The target was a DUF1415 domain-containing protein from Thiofilum, possibly one domain of the full protein.

Target sequence: MSEQENEHAAVLQATRCWVEQWVVKENLCPFAGKPVRENRVLYQVSHAQRPKQLLSDLTQALEHLAHTPVQELETTLLIHPNVLQDFGVYNAFLDQVDDLLLELDLEGEIQVASFHPHYQFADTDYDDVENFTNRSPYPMLHLIREASIEQAIDYHPNIDAIPIRNIEHVRNLGIEHMRTLLAQCKRD

Its site combined nonpolar and aromatic side chains on helices, strands and loops with many aspartates and glutamates. The starting design was a 63-residue minibinder with three helices.

Starting binder: MSREEIKREVRRVVFVHFFFANPEKFEEVEEAFERLAKNSDKNEKGLKRELRRIVRKILQKHR

All structures and effects on binding were computed, not measured. Each mutant carried substitutions in the binder and was compared with the parent sequence, the best design up to that point.

## Mutant 1: F15Y

When F15Y was made, predicted binding was comparable to that of the parent sequence. In helix 1, F15 had packed against the target's F31, I159 and I162. Tyrosine kept only I159, but a similar aromatic ring apparently sufficed. The substitution was not kept.

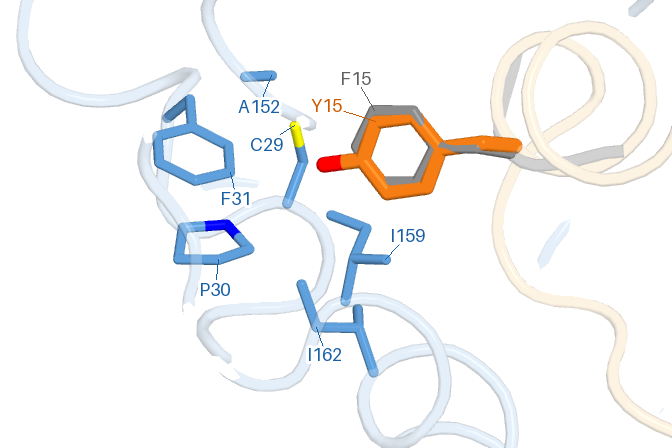
F15Y, with the old side chain in gray, the new one in orange and target residues including F31, I159 and I162 in blue. In every panel, a dashed line is a polar contact in that particular model; the text follows the consensus of the predictions, so the two can differ.

## Mutant 2: F15K

F15K was likely a setback and was dropped. Lysine left the nonpolar patch and formed a salt bridge with the target's D160. An ion pair seemed a poor exchange for a ring among hydrophobic side chains.

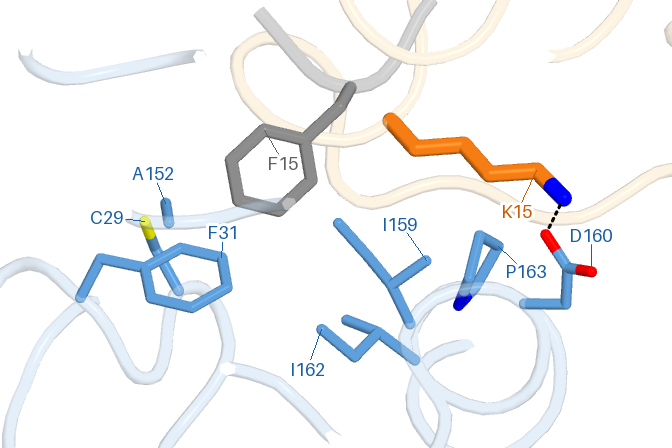
F15K near the target's F31, I159, D160 and I162.

## Mutant 3: V16A and L59E

With V16A and L59E, predicted binding came out weaker, and neither was retained. In helix 1, the smaller alanine lost valine's packing on the target's I144 and I149, touching Q111 instead. In helix 3, E59 lost the backbone hydrogen bond that L59 had made to the target's A122. Either loss could have been responsible.

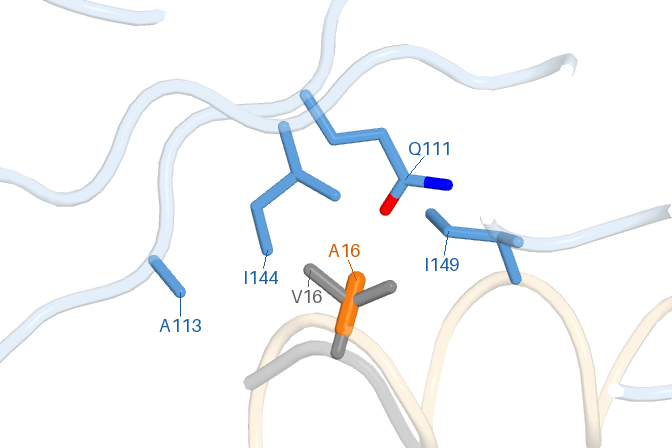
V16A with the target's Q111, A113, I144 and I149.

## Mutant 4: Q60V

Once Q60V was made, the model predicted better binding. In the binder's C-terminal loop, glutamine had hydrogen-bonded to the target's N91, S114 and Y119, whereas valine packed on F87. A compact nonpolar contact may have been worth more than polar bonds that compete with water. This mutant became the parent sequence.

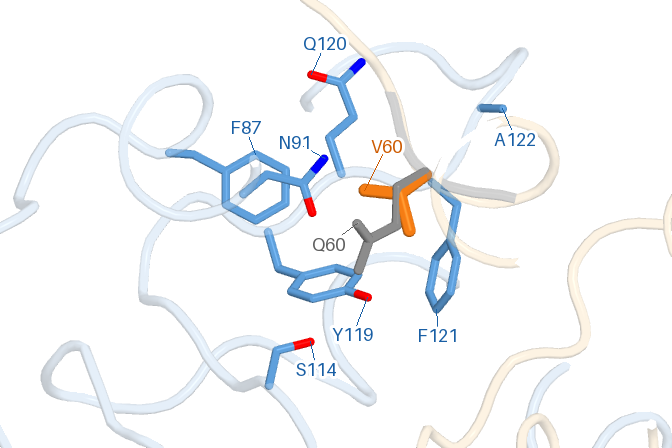
Q60V among the target's F87, N91, S114 and Y119.

## Mutant 5: R53K

R53K was likely a wash and was set aside. Arginine in helix 3 had formed a salt bridge with the target's D95, which lysine only grazed. That bridge appeared to contribute little.

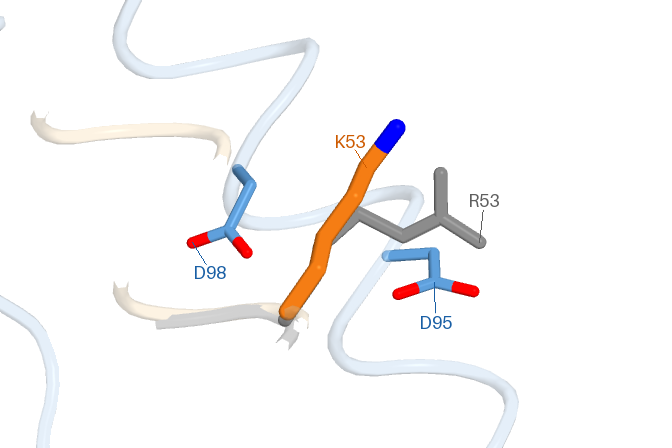
R53K beside the target's D95 and D98.

## Mutant 6: K48Y

With K48Y, predicted binding came out far weaker, and the model could not place the binder with confidence. K48, in helix 3, had only brushed the target's E107, so its contacts did not explain the drop. A bulky ring may have fitted poorly there. The parent sequence stood.

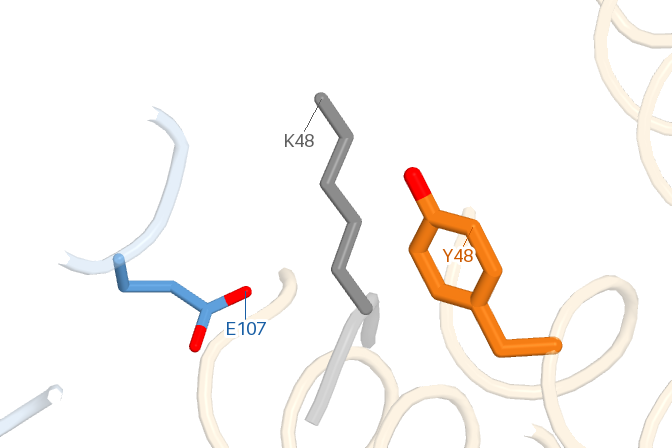
K48Y laid onto the earlier design's pose, near the target's E107.

## Mutant 7: H17N

When H17N was made, binding was predicted to improve. At the end of helix 1, asparagine preserved histidine's packing on the target's A113 and its backbone hydrogen bond to N134. It added hydrogen bonds to S114, including one to the backbone, suggesting that a small amide suited this strand. The binder's F18 also gained packing on the target's V23 and T133. H17N was carried forward.

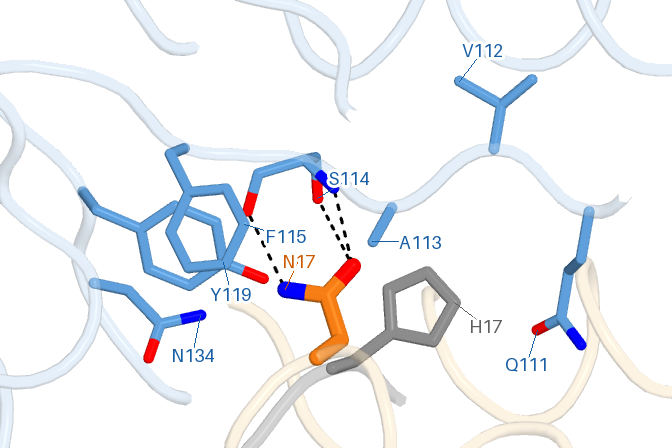
H17N with the target's A113, S114 and N134.

## Mutant 8: F20P and R52N

F20P with R52N was likely an improvement. In the loop after helix 1, F20 had been packing only on the target's I167, while proline also reached F121 and E130, perhaps by stiffening the loop. In helix 3, N52 replaced arginine's salt bridges to the target's D98 and E107 with a hydrogen bond to D98. The binder's N17 retained just its hydrogen bond to the backbone of the target's S114, losing its other contacts with that residue. Both substitutions entered the parent sequence, though their contributions could not be separated.

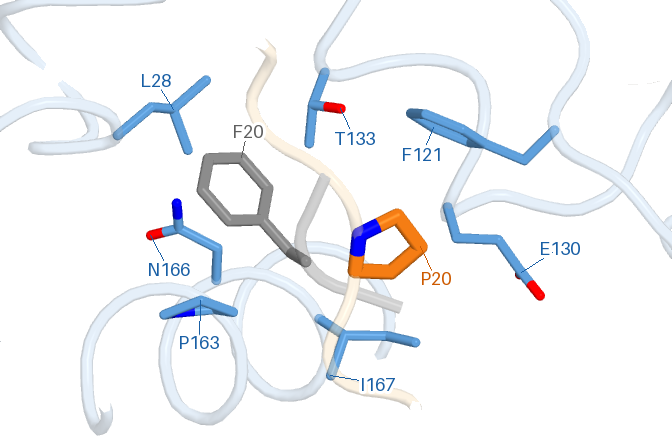
F20P near the target's F121, E130 and I167.

## Mutant 9: K25M and R56M

With K25M and R56M, computed binding came out much weaker, with no reliable placement of the binder. K25 in helix 2 had paired with the target's D123, and R56 in helix 3 with D95 and D98. Neutral methionines could form none of these salt bridges, a plausible cause, although the blame could not be divided. Both were discarded.

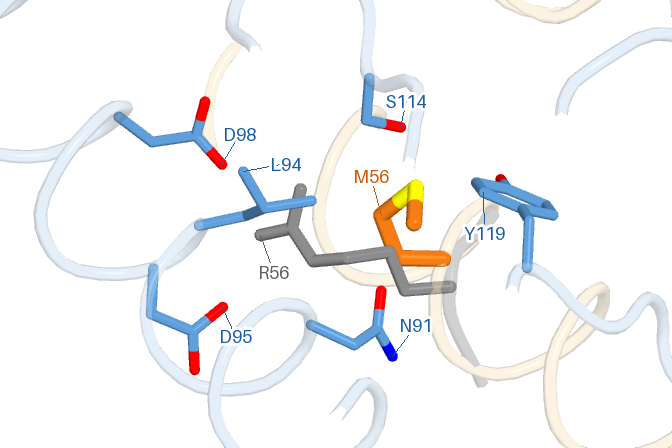
R56M laid onto the earlier design's pose, near the target's L94, D95 and D98.

## Mutant 10: R53K

When R53K was made in the updated parent sequence, predicted binding was again comparable. By now arginine itself scarcely reached the target's D95, and lysine did the same, so little changed. R53 stayed.

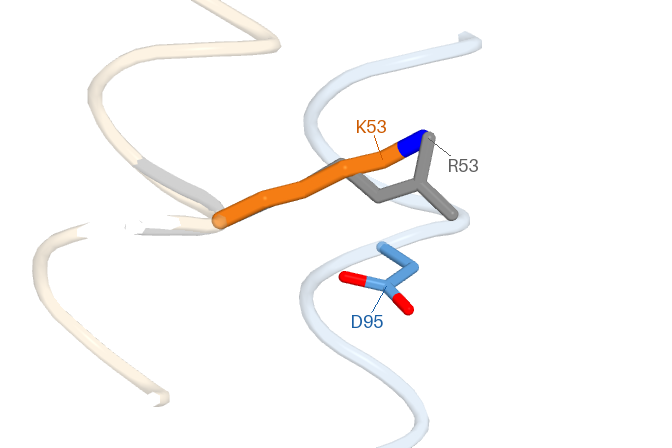
R53K near the target's D95.

## Mutant 11: R49V and I58E

The helix 3 pair R49V and I58E was likely a setback and was not adopted. Valine packed on the target's D98 and L102 but lost R49's salt bridge to D99 and backbone hydrogen bond to E107. Position 58 hardly touched the target's A122 in either form. Losing a positive charge and adding a negative one could both have been unfavorable at this acidic site.

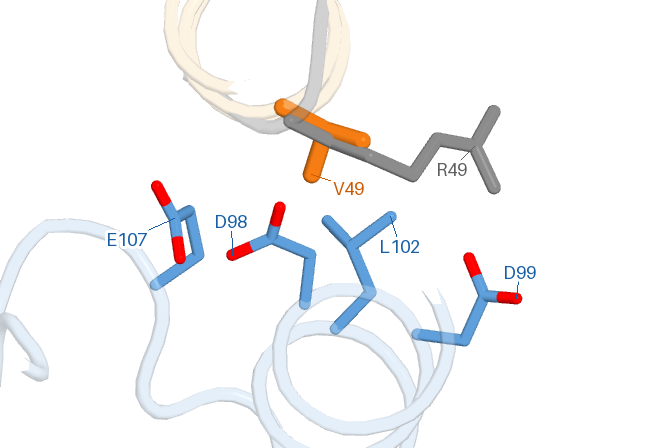
R49V with the target's D98, D99, L102 and E107.

## Mutant 12: E44K and K48Q

With E44K and K48Q, predicted binding came out about equal to that of the parent sequence, which remained in place. K44, in the loop before helix 3, found no lasting partner. Q48 still packed on the target's E107 but lost lysine's salt bridge to E146, while the binder's K45 switched from the target's D105 to E109. A charge at position 48 thus seemed dispensable, at least in this pairing.

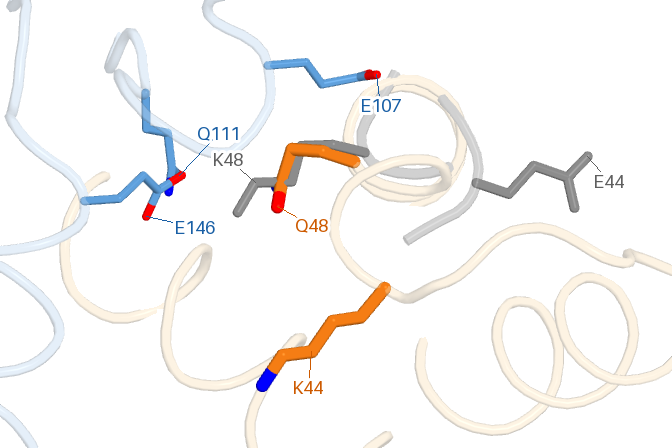
K48Q and E44K with the target's E107, Q111 and E146.

## Mutant 13: V13R and N17L

When V13R and N17L were made in helix 1, predicted binding was far poorer. V13 had barely reached the target's Q111, while arginine packed on it and formed a salt bridge with E107. L17 lost asparagine's packing on the target's A113 and hydrogen bond to the S114 backbone, which a leucine side chain cannot make. The binder's R8 and R12 also lost contacts, so either substitution may have disturbed the helix's fit. Neither was kept.

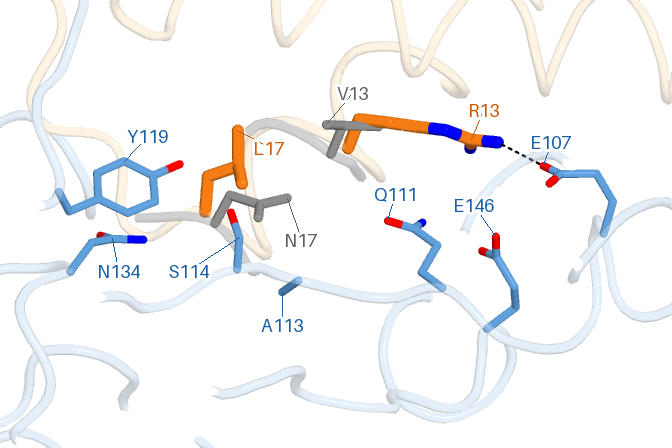
N17L and V13R near the target's E107, Q111, A113 and S114.

## Mutant 14: R63N

R63N likely made no real difference and was left out. The C-terminal arginine had formed a salt bridge with the target's D86 and packed on G88, whereas asparagine held no stable contact. The chain end seemed to carry little of the interface.

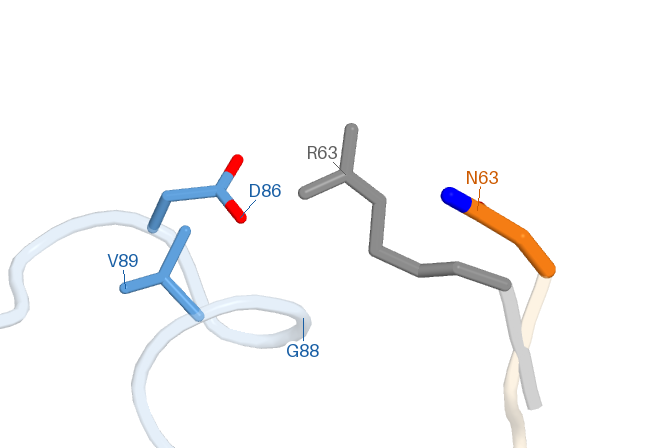
R63N beside the target's D86, G88 and V89.

## Mutant 15: R63Y

With R63Y, modelled binding came out level with that of the parent sequence. Tyrosine kept the packing on the target's G88 and exchanged the D86 salt bridge for a hydrogen bond to Q120, again suggesting a tolerant position. R63 remained.

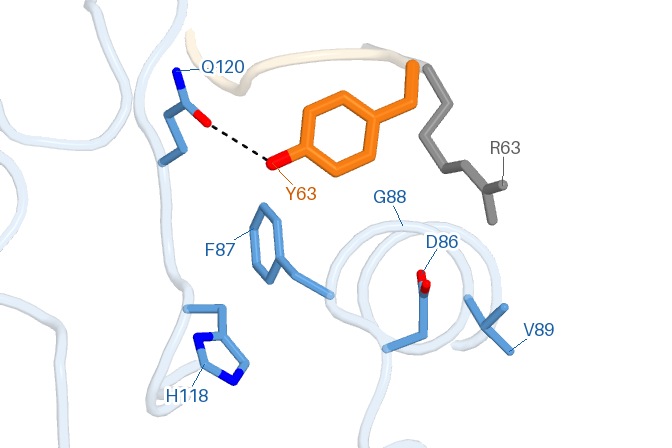
R63Y near the target's D86, G88 and Q120.

## Mutant 16: R56Y

When R56Y was made, predicted binding fell sharply. Tyrosine still packed on the target's L94 and gained a hydrogen bond to S114, but it lost the salt bridges to D95 and D98. As a lone substitution, it suggested that this acidic pair needed a positive partner, consistent with the mutant containing R56M. It was rejected.

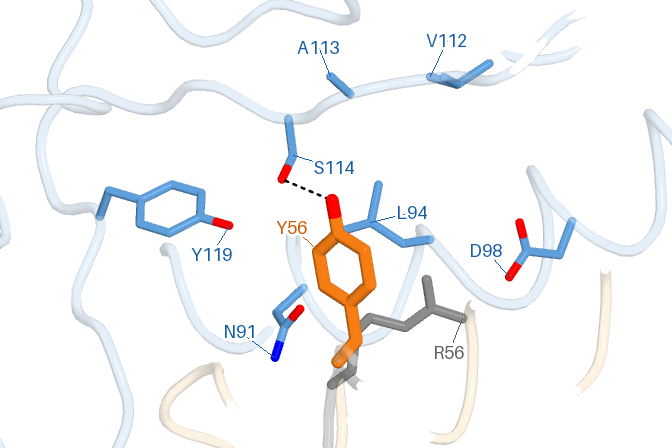
R56Y with the target's L94, D98 and S114.

## Mutant 17: E44N

E44N was likely a wash and was not taken up. Both glutamate and asparagine lay at the fringe of the interface, only skimming the target's E107, so removing the charge apparently mattered little.

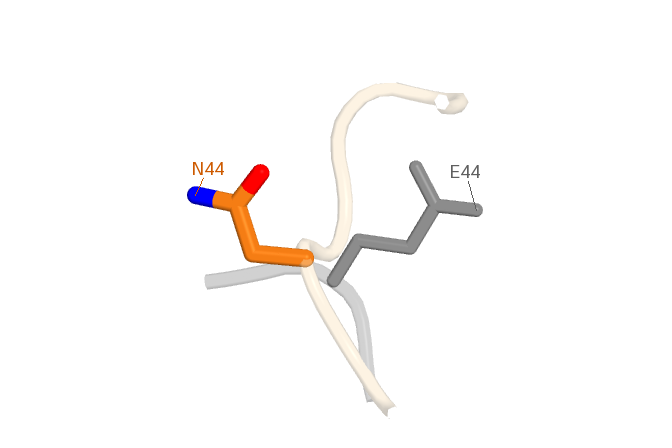
E44N, with no target residue close enough to be drawn.

## What the target favored

The best design combined H17N, F20P, R52N and Q60V. Its predicted binding was far better than the starting design's, and its interface was modelled with confidence.

Final binder: MSREEIKREVRRVVFVNFFPANPEKFEEVEEAFERLAKNSDKNEKGLKRELNRIVRKILVKHR

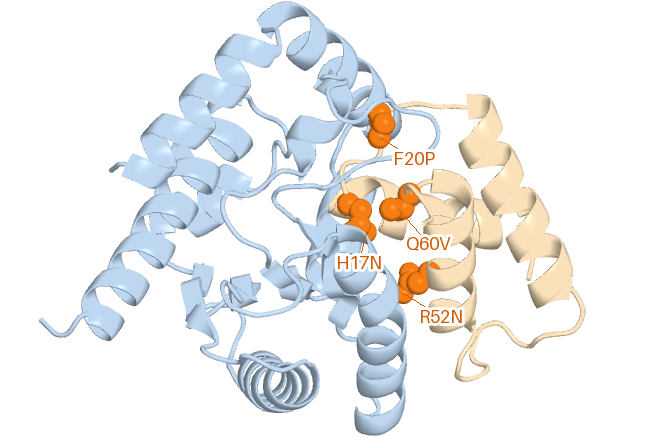
The final complex, with the target in pale blue, the binder in pale orange and side chains that differ from the start as orange spheres.

The predictions favored an aromatic ring at binder position 15 against the target's nonpolar patch around I159, a small amide at 17 beside the S114 backbone, and a compact hydrophobe at 60 against F87. P20 and N52 were favored as a pair. In the final model, the binder's V16 packed on the target's I144 and I149, and its F18 on V23, L28, C29 and F115, though neither was varied alone.

Among the charges, the clearest case was for arginine at binder position 56, facing the target's D95 and D98. The binder's K25 and R49 were changed only in double mutants, and its R8, R11 and R12 formed salt bridges that were never directly tested. Binder positions 44, 53 and 63 tolerated the substitutions tried.

The predictions argued against lysine at binder position 15, tyrosine at 48 or 56, and the pairs V16A/L59E, K25M/R56M, R49V/I58E and V13R/N17L. Although the site was acidic, a new salt bridge did not rescue predicted binding in mutants that gave up nonpolar packing or a hydrogen bond to the target's backbone.